Engineer: The target is a chemoreceptor zinc-binding domain-containing protein from the Bacteroidota/Chlorobiota group, possibly just one domain: MVTKEAIDAALSAHAQWKKRLQDAATNGQSDFEVEIVKKDNECQFGKWLSSLSQEEKNSEDYQKIKTVHAEFHTIAGEILKLAISGQKTDAMKMLEFGGQYGVSTGKLVLALNSWKSKL

The starting antibody Fv is: VH: QVQLQQPGAELVKPGASVKLSCKASGYTFTSYNMNWVKQRPGQGLEWIGNIYPRDGGTNYNEKFKRKATLTVDTSSSTAYMQLSSLTSDDSAVYYCVRPGEHNNYLRYWGQGTLVTVSA VL: DIVMTQAAPSVSVTPGESVSISCRSSKSLTDMFGISLLYWFLQRPGQSPQLLIYRASSRASGVPDRFSGSGSGTAFTLRISRVEAEDVGVYYCLQKFDSPITFGAGTKLELK

Predicted structure:
Amino acid sequence: MVTKEAIDAALSAHAQWKKRLQDAATNGQSDFEVEIVKKDNECQFGKWLSSLSQEEKNSEDYQKIKTVHAEFHTIAGEILKLAISGQKTDAMKMLEFGGQYGVSTGKLVLALNSWKSKL
Amino acid sequence: QVQLQQPGAELVKPGASVKLSCKASGYTFTSYNMNWVKQRPGQGLEWIGNIYPRDGGTNYNEKFKRKATLTVDTSSSTAYMQLSSLTSDDSAVYYCVRPGEHNNYLRYWGQGTLVTVSA
Amino acid sequence: DIVMTQAAPSVSVTPGESVSISCRSSKSLTDMFGISLLYWFLQRPGQSPQLLIYRASSRASGVPDRFSGSGSGTAFTLRISRVEAEDVGVYYCLQKFDSPITFGAGTKLELK
């Protein structure tokens, strides 16, 4: 069941990830695995999306969220990989203003807020 | 094997500055951040900040931004923390700490330097 | 800042028995992947802190299996079974969920 509370939880959880990726890039290590972070179905929100009914999954909002959420995880996974493999400059470039991280996060936040406004 | 060598003690006067050293060996100094942690007797531990030796980039706990300055000398594989305008509240043991491999953020600790601020 | 509370400043245990040390946080430490960003350290007398447990329940390399961590959200426990003399020291919890990282005040383990 799609609720405002579930969307707010998603917004909050994903907002933390800029800091997590910045910390990984500066520390050269992370508490998280690239193979897990890059997947859109390993986080709590992704699992919740998978649990929705087929009717809910047919909505345009679900389809948009599924797409931008997967893009976010792909970008986050790539940044994390760069950070822990010693490519800190490349990781930080993706995190800086106008980089790929901000673009992917912006799309996700807009899509989540749009979905929430219809509930 | 990773080793972080710190002098055992520093006796300093109120109002002065002190520059604490941490000499690293057993690994590539420029590949890992160096963290600094404060421990006052009978009190908890406080994270001060870190520095990335490759480019000198720093992150500070807001509480310590005006107290501590972190630097490195890559030619001698040595990290430094300067403490300014010393007061009795600055009397503590100060540790340098390197992250571990994978996900162990505060893994390798120096032996600590006891700073005593006394007239 | 996230406040980390270790309610017991000390615990006493008879050698060979088990003890539990509690840690609470002012905010949930669970990230969106279900990982609790909570660490346990031991500082033996006259020594620097040693990592025991990361991610609430994973033992660091070289740490005996009689040390175990559990908990999630805001409440965490370190359990030490078959306590030995070498386990004497101060145990600290630490959170890495938000910056700045913060520590508990410590719990001293003493032998009876």

Where do they meet?

Analyst: Around the target's Gln29 to Glu33 loop and nearby helices. VH reaches target Asn27, Gln29 and Glu33, while VL surrounds target Asp31 with polar groups and sets hydrophobic side chains against Trp17 and Phe32. Numbering is sequential along each chain. Every structure and binding effect here is predicted, and none is measured.

Engineer: What does VL L37F, in CDR-L1, do?

Analyst: The design scores far below the start. VL Leu37 packs against target Asp31 and Phe32, whereas the phenylalanine version has no reliable pose. The ring may be too bulky there.

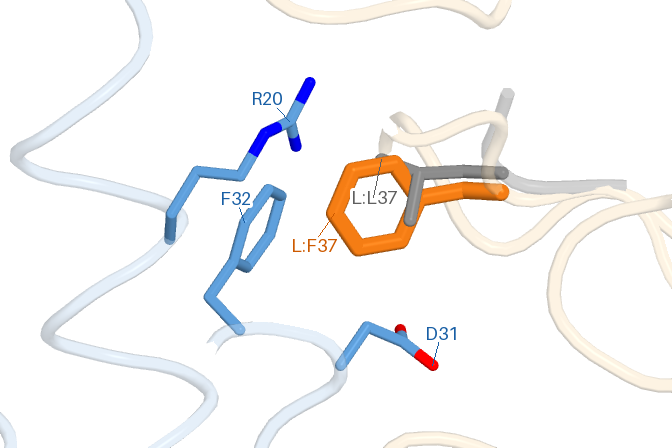
VL L37F near target Arg20, Asp31 and Phe32, with the old side chain gray, the new one orange and target residues blue. In every panel, a dashed line is a polar contact in that particular model; the text goes by what most predictions agree on, which may be fewer bonds.

Engineer: How about VH N33T with VL G34I and I35R?

Analyst: The modelled interface deteriorates sharply. Originally, VH Asn33 hydrogen-bonds to target Asn27, VL Gly34 grazes Gln44, and VL Ile35 rests on Phe32. The new design cannot be placed confidently. Added bulk or charge in CDR-L1 could be responsible, but no replacement is isolated.

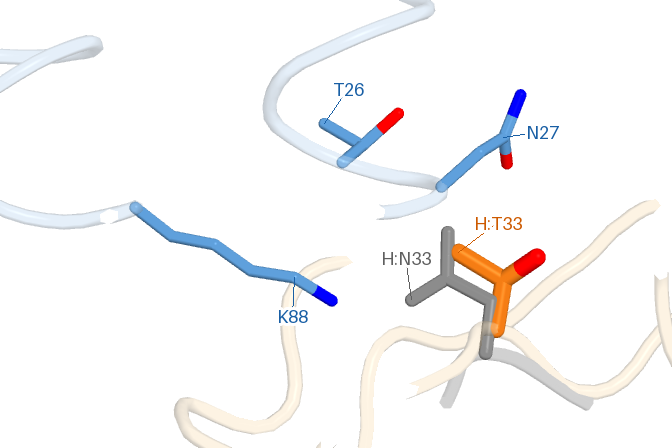
VH N33T with target Thr26, Asn27 and Lys88.

Engineer: And VH S31F, N33T and N103R together?

Analyst: That is far superior by the score and becomes the best design so far. In CDR-H3, VH Asn103 only brushes the target loop, while arginine packs on Asp31 and hydrogen-bonds to its backbone. In CDR-H1, VH Thr33 still touches target Asn27 without the hydrogen bond, and VH Phe31 has no lasting contact. VH Tyr52, VL Met32 and VL Phe97 gain packing too. Arginine's reach plausibly helps, though the credit belongs to the set.

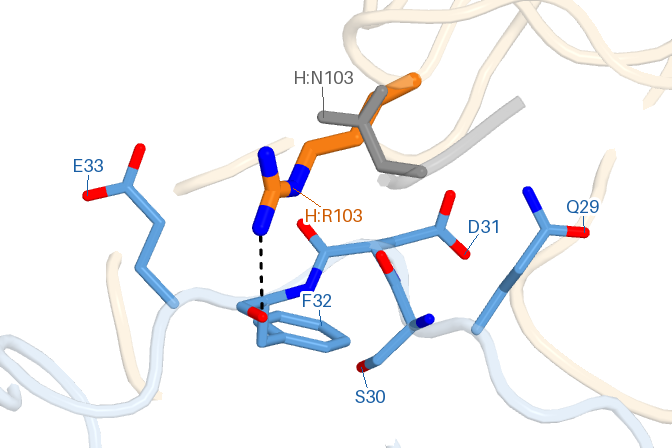
VH N103R beside target Gln29 through Glu33.

Engineer: With those three kept, what about VH Y52R and R103T plus VL D31G?

Analyst: They are predicted to destabilize the complex greatly. VH position 52, in CDR-H2, trades packing on target Asn27 and Gly28 for Thr26. The short VH Thr103 loses the hydrogen bond to target Asp31, and VL Gly31 gives up packing on Phe32. VH Asn50 also loses its bond to target Asn27. Any of these losses could contribute.

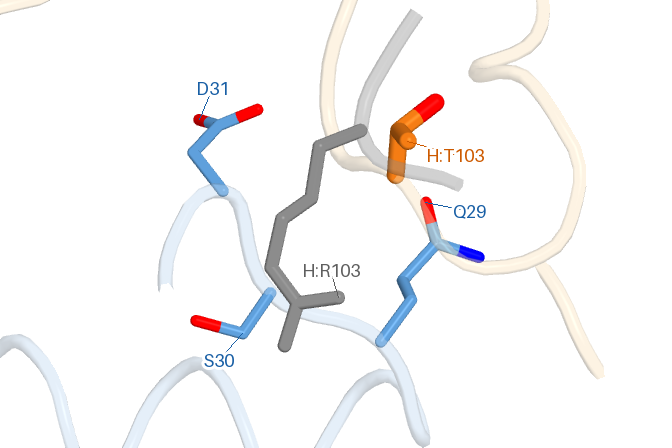
VH R103T with target Gln29, Ser30 and Asp31.

Engineer: What happens with VL F97Q, in CDR-L3?

Analyst: It scores far below the best design so far. VL Phe97 lies against target Gln16 and Arg20, with a backbone hydrogen bond to the latter. Glutamine bonds to Arg20 but loses the packing, and the VH Asn50 bond to target Asn27 disappears. A broad ring seems to suit these long side chains better than an amide.

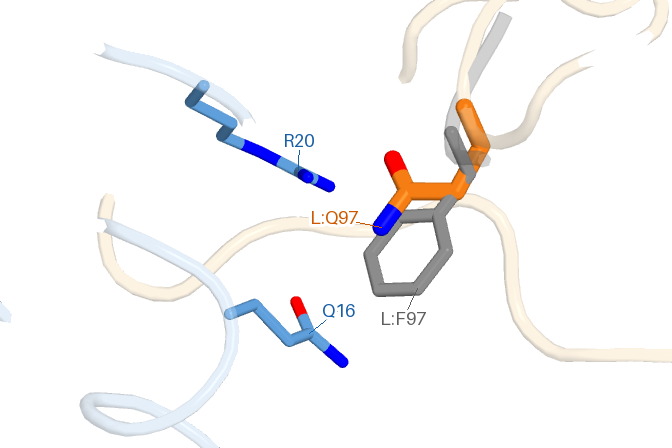
VL F97Q with target Gln16 and Arg20.

Engineer: And VL F33R, in CDR-L1?

Analyst: This design is far inferior by the score. VL Phe33 nestles among target Trp17, Phe32, Ile36, Val37, Glu42, Cys43 and His73. With arginine, no dependable pose emerges, probably because this largely hydrophobic pocket accommodates a charge poorly.

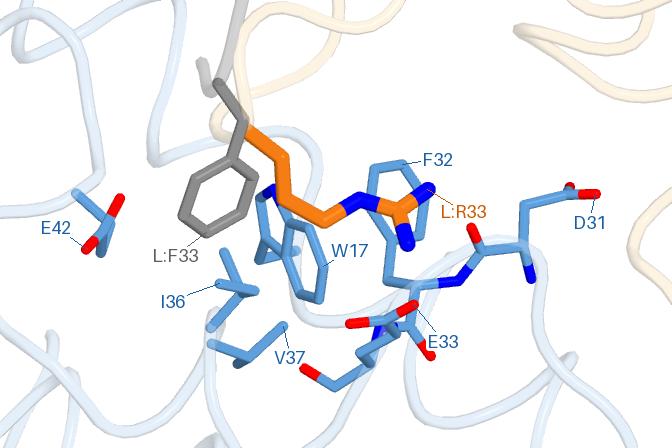
VL F33R among target Trp17, Asp31, Phe32, Glu33, Ile36, Val37 and Glu42.

Engineer: What about VL F33W and G34W with VH G100T?

Analyst: The modelled interface deteriorates severely. VL Phe33 occupies that pocket, while VL Gly34 and VH Gly100 skim target Gln44 and Gln29, respectively. With all three enlarged, the pose is uncertain. Crowding is plausible, but I cannot assign it to one position.

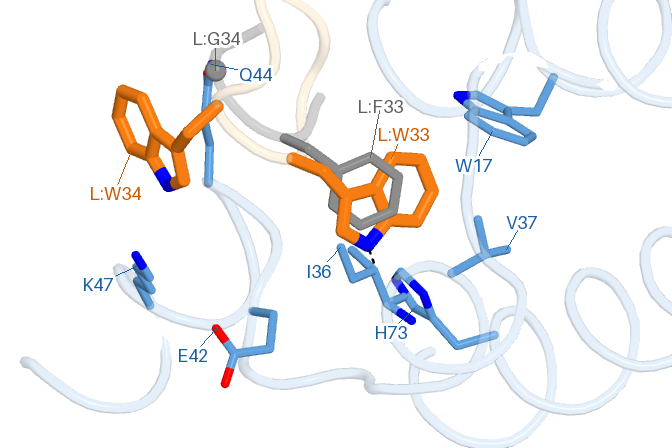
VL F33W and G34W near target Trp17, Ile36, Val37, Glu42, Gln44, Lys47 and His73.

Engineer: How does VH R54Q fare with VL D31Q and R55S?

Analyst: It scores far below the best design so far. Beforehand, VH Arg54 hardly reaches target Gly86, VL Asp31 packs on Phe32, and VL Arg55, in CDR-L2, hydrogen-bonds to the backbone of target Asp31. Serine is probably too short for that bond, but there is no trustworthy pose to confirm it.

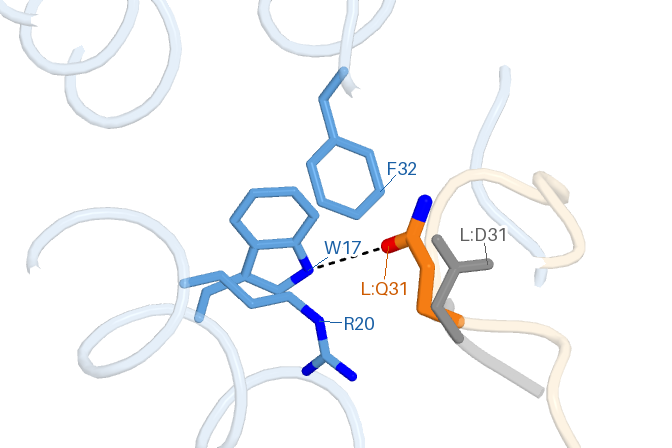
VL D31Q with target Trp17, Arg20 and Phe32.

Engineer: And VL D31H alone?

Analyst: It is predicted to destabilize the complex strongly. The aspartate packs on target Phe32, and histidine leaves the placement unresolved. Target Arg20 is nearby, so a small acidic side chain may be preferred. That also fits the glycine and glutamine designs, although they carry other replacements.

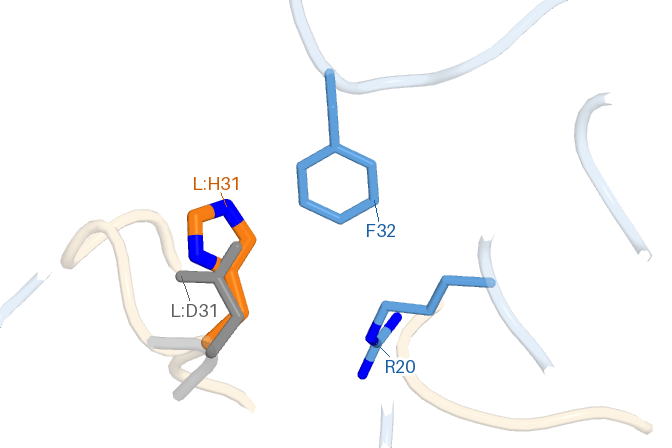
VL D31H with target Arg20 and Phe32.

Engineer: What does VH P99H do in CDR-H3?

Analyst: The modelled interface improves, making this the best design so far. Proline barely meets target Gln29, and histidine only grazes Gln29 and Asn27. However, VH Arg103 gains a backbone hydrogen bond to target Gln29, and VH Tyr105 now packs on and hydrogen-bonds to target Asp31. VH Thr33 and Tyr52 lose packing on target Asn27, and VH Asn50 loses its bond there. Removing proline's constraint may let CDR-H3 settle against the target loop.

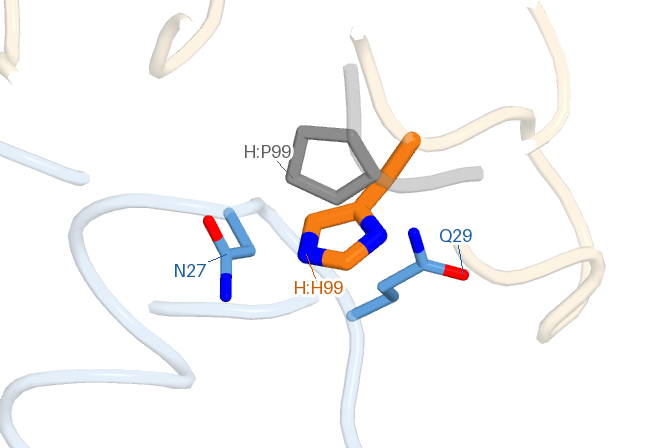
VH P99H with target Asn27 and Gln29.

Engineer: Keeping that histidine, what about VL M32F in CDR-L1?

Analyst: The result is far inferior by the score. VL Met32 packs on target Ala13, His14, Trp17 and Cys43, and pairs backbone to backbone with Gln44. Phenylalanine keeps all that and adds packing on Gln44 and Phe45. Yet VH Tyr105 lets go of target Asp31, and VL Asp31 stops packing on Trp17. The rigid ring may shift the antibody where flexible methionine adapts.

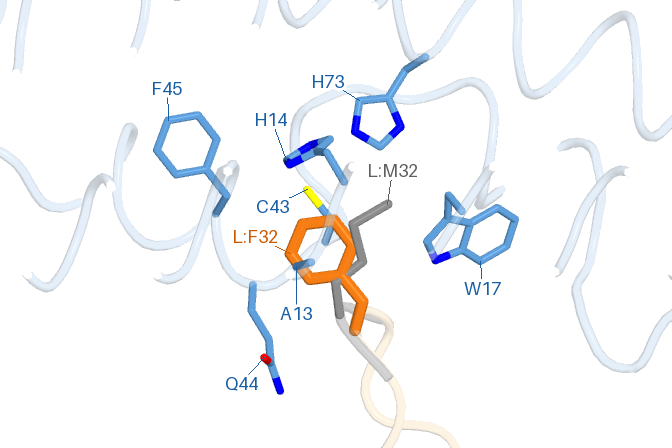
VL M32F among target Ala13, His14, Trp17, Cys43, Gln44, Phe45 and His73.

Engineer: And VH R103K by itself?

Analyst: It scores below the best design so far. Lysine retains arginine's salt bridge to target Glu33, its bond to the Ser30 backbone and its packing on Asp31, but loses the backbone bond to Gln29. Target Asp31 also loses a hydrogen bond from VH Tyr105 and packing from VL Tyr39. Arginine may support the surrounding network better.

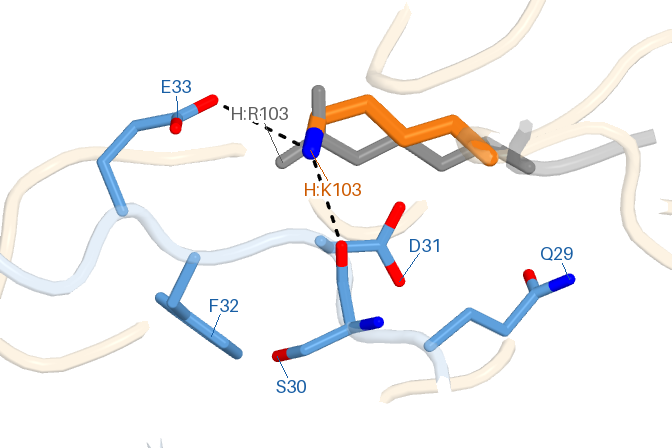
VH R103K beside target Gln29 through Glu33.

Engineer: What if VH R103K comes with VH G57N and VL S99Y?

Analyst: The score is essentially unchanged, so the best design so far stands. VH Lys103 keeps only the backbone bond to target Gln29, and VH position 57 makes no steady contact either way. In CDR-L3, VL Ser99 just brushes target Lys19, whereas tyrosine packs on it and hydrogen-bonds to Asp23. That may offset the lysine's cost, though the tyrosine is not tested alone.

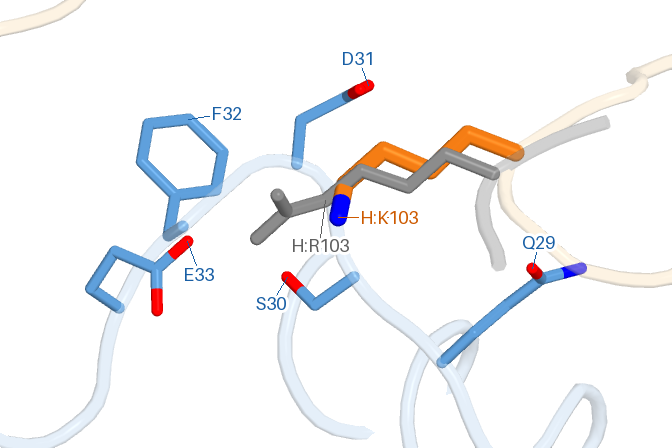
VH R103K with target Gln29, Ser30, Asp31, Phe32 and Glu33.

Engineer: How about VH F31L with VL I35Y and K96Y?

Analyst: The modelled interface deteriorates. VH position 31 keeps its backbone bond to target Lys88, and VL position 35 still packs on Phe32. In CDR-L3, however, VL Lys96 forms a salt bridge with target Asp31, while tyrosine merely skims Arg20, Asp23 and Asn27. The lost charge pair is the likeliest cause, though it is not isolated.

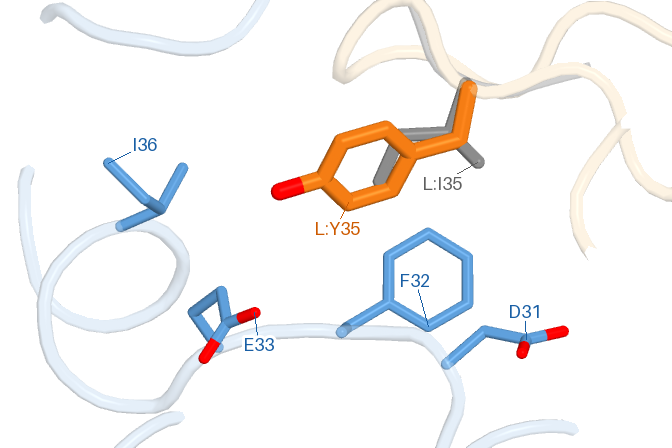
VL I35Y with target Asp31, Phe32, Glu33 and Ile36.

Engineer: Which design is best overall?

Analyst: The one with VH S31F, N33T, P99H and N103R, which scores far above the start and has a confidently predicted interface: VH: QVQLQQPGAELVKPGASVKLSCKASGYTFTFYTMNWVKQRPGQGLEWIGNIYPRDGGTNYNEKFKRKATLTVDTSSSTAYMQLSSLTSDDSAVYYCVRHGEHRNYLRYWGQGTLVTVSA VL: DIVMTQAAPSVSVTPGESVSISCRSSKSLTDMFGISLLYWFLQRPGQSPQLLIYRASSRASGVPDRFSGSGSGTAFTLRISRVEAEDVGVYYCLQKFDSPITFGAGTKLELK

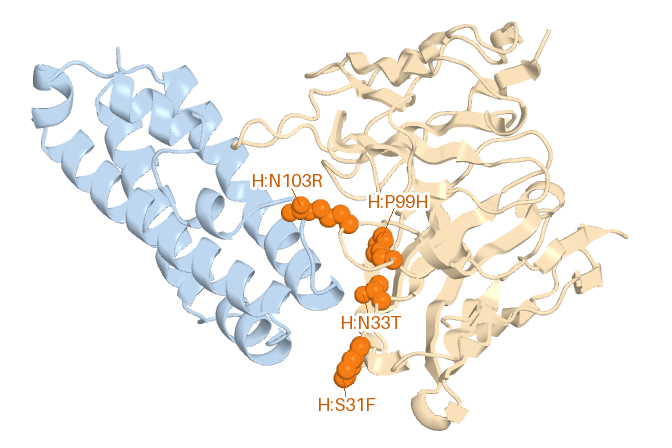
The final complex, with the target pale blue, the binder pale orange and side chains differing from the start as orange spheres.

Engineer: So what does this target want from a binder?

Analyst: The predictions favor surrounding target Asp31 with positive charges and hydrogen-bond donors: VL Lys96, Arg55 and Tyr39, and VH Tyr105. They favor arginine at VH 103, reaching along that loop to target Glu33, and histidine over proline at VH 99. The hydrophobic contacts come from flexible VL Met32, aromatic VL Phe33 and Phe97, and aliphatic VL Ile35 and Leu37. VL Asp31 supplies a small acidic partner for target Arg20.

They disfavor extra bulk in CDR-L1, charge in the VL Phe33 pocket, an amide in place of VL Phe97, and replacements that gain local contacts while loosening the network around target Asp31.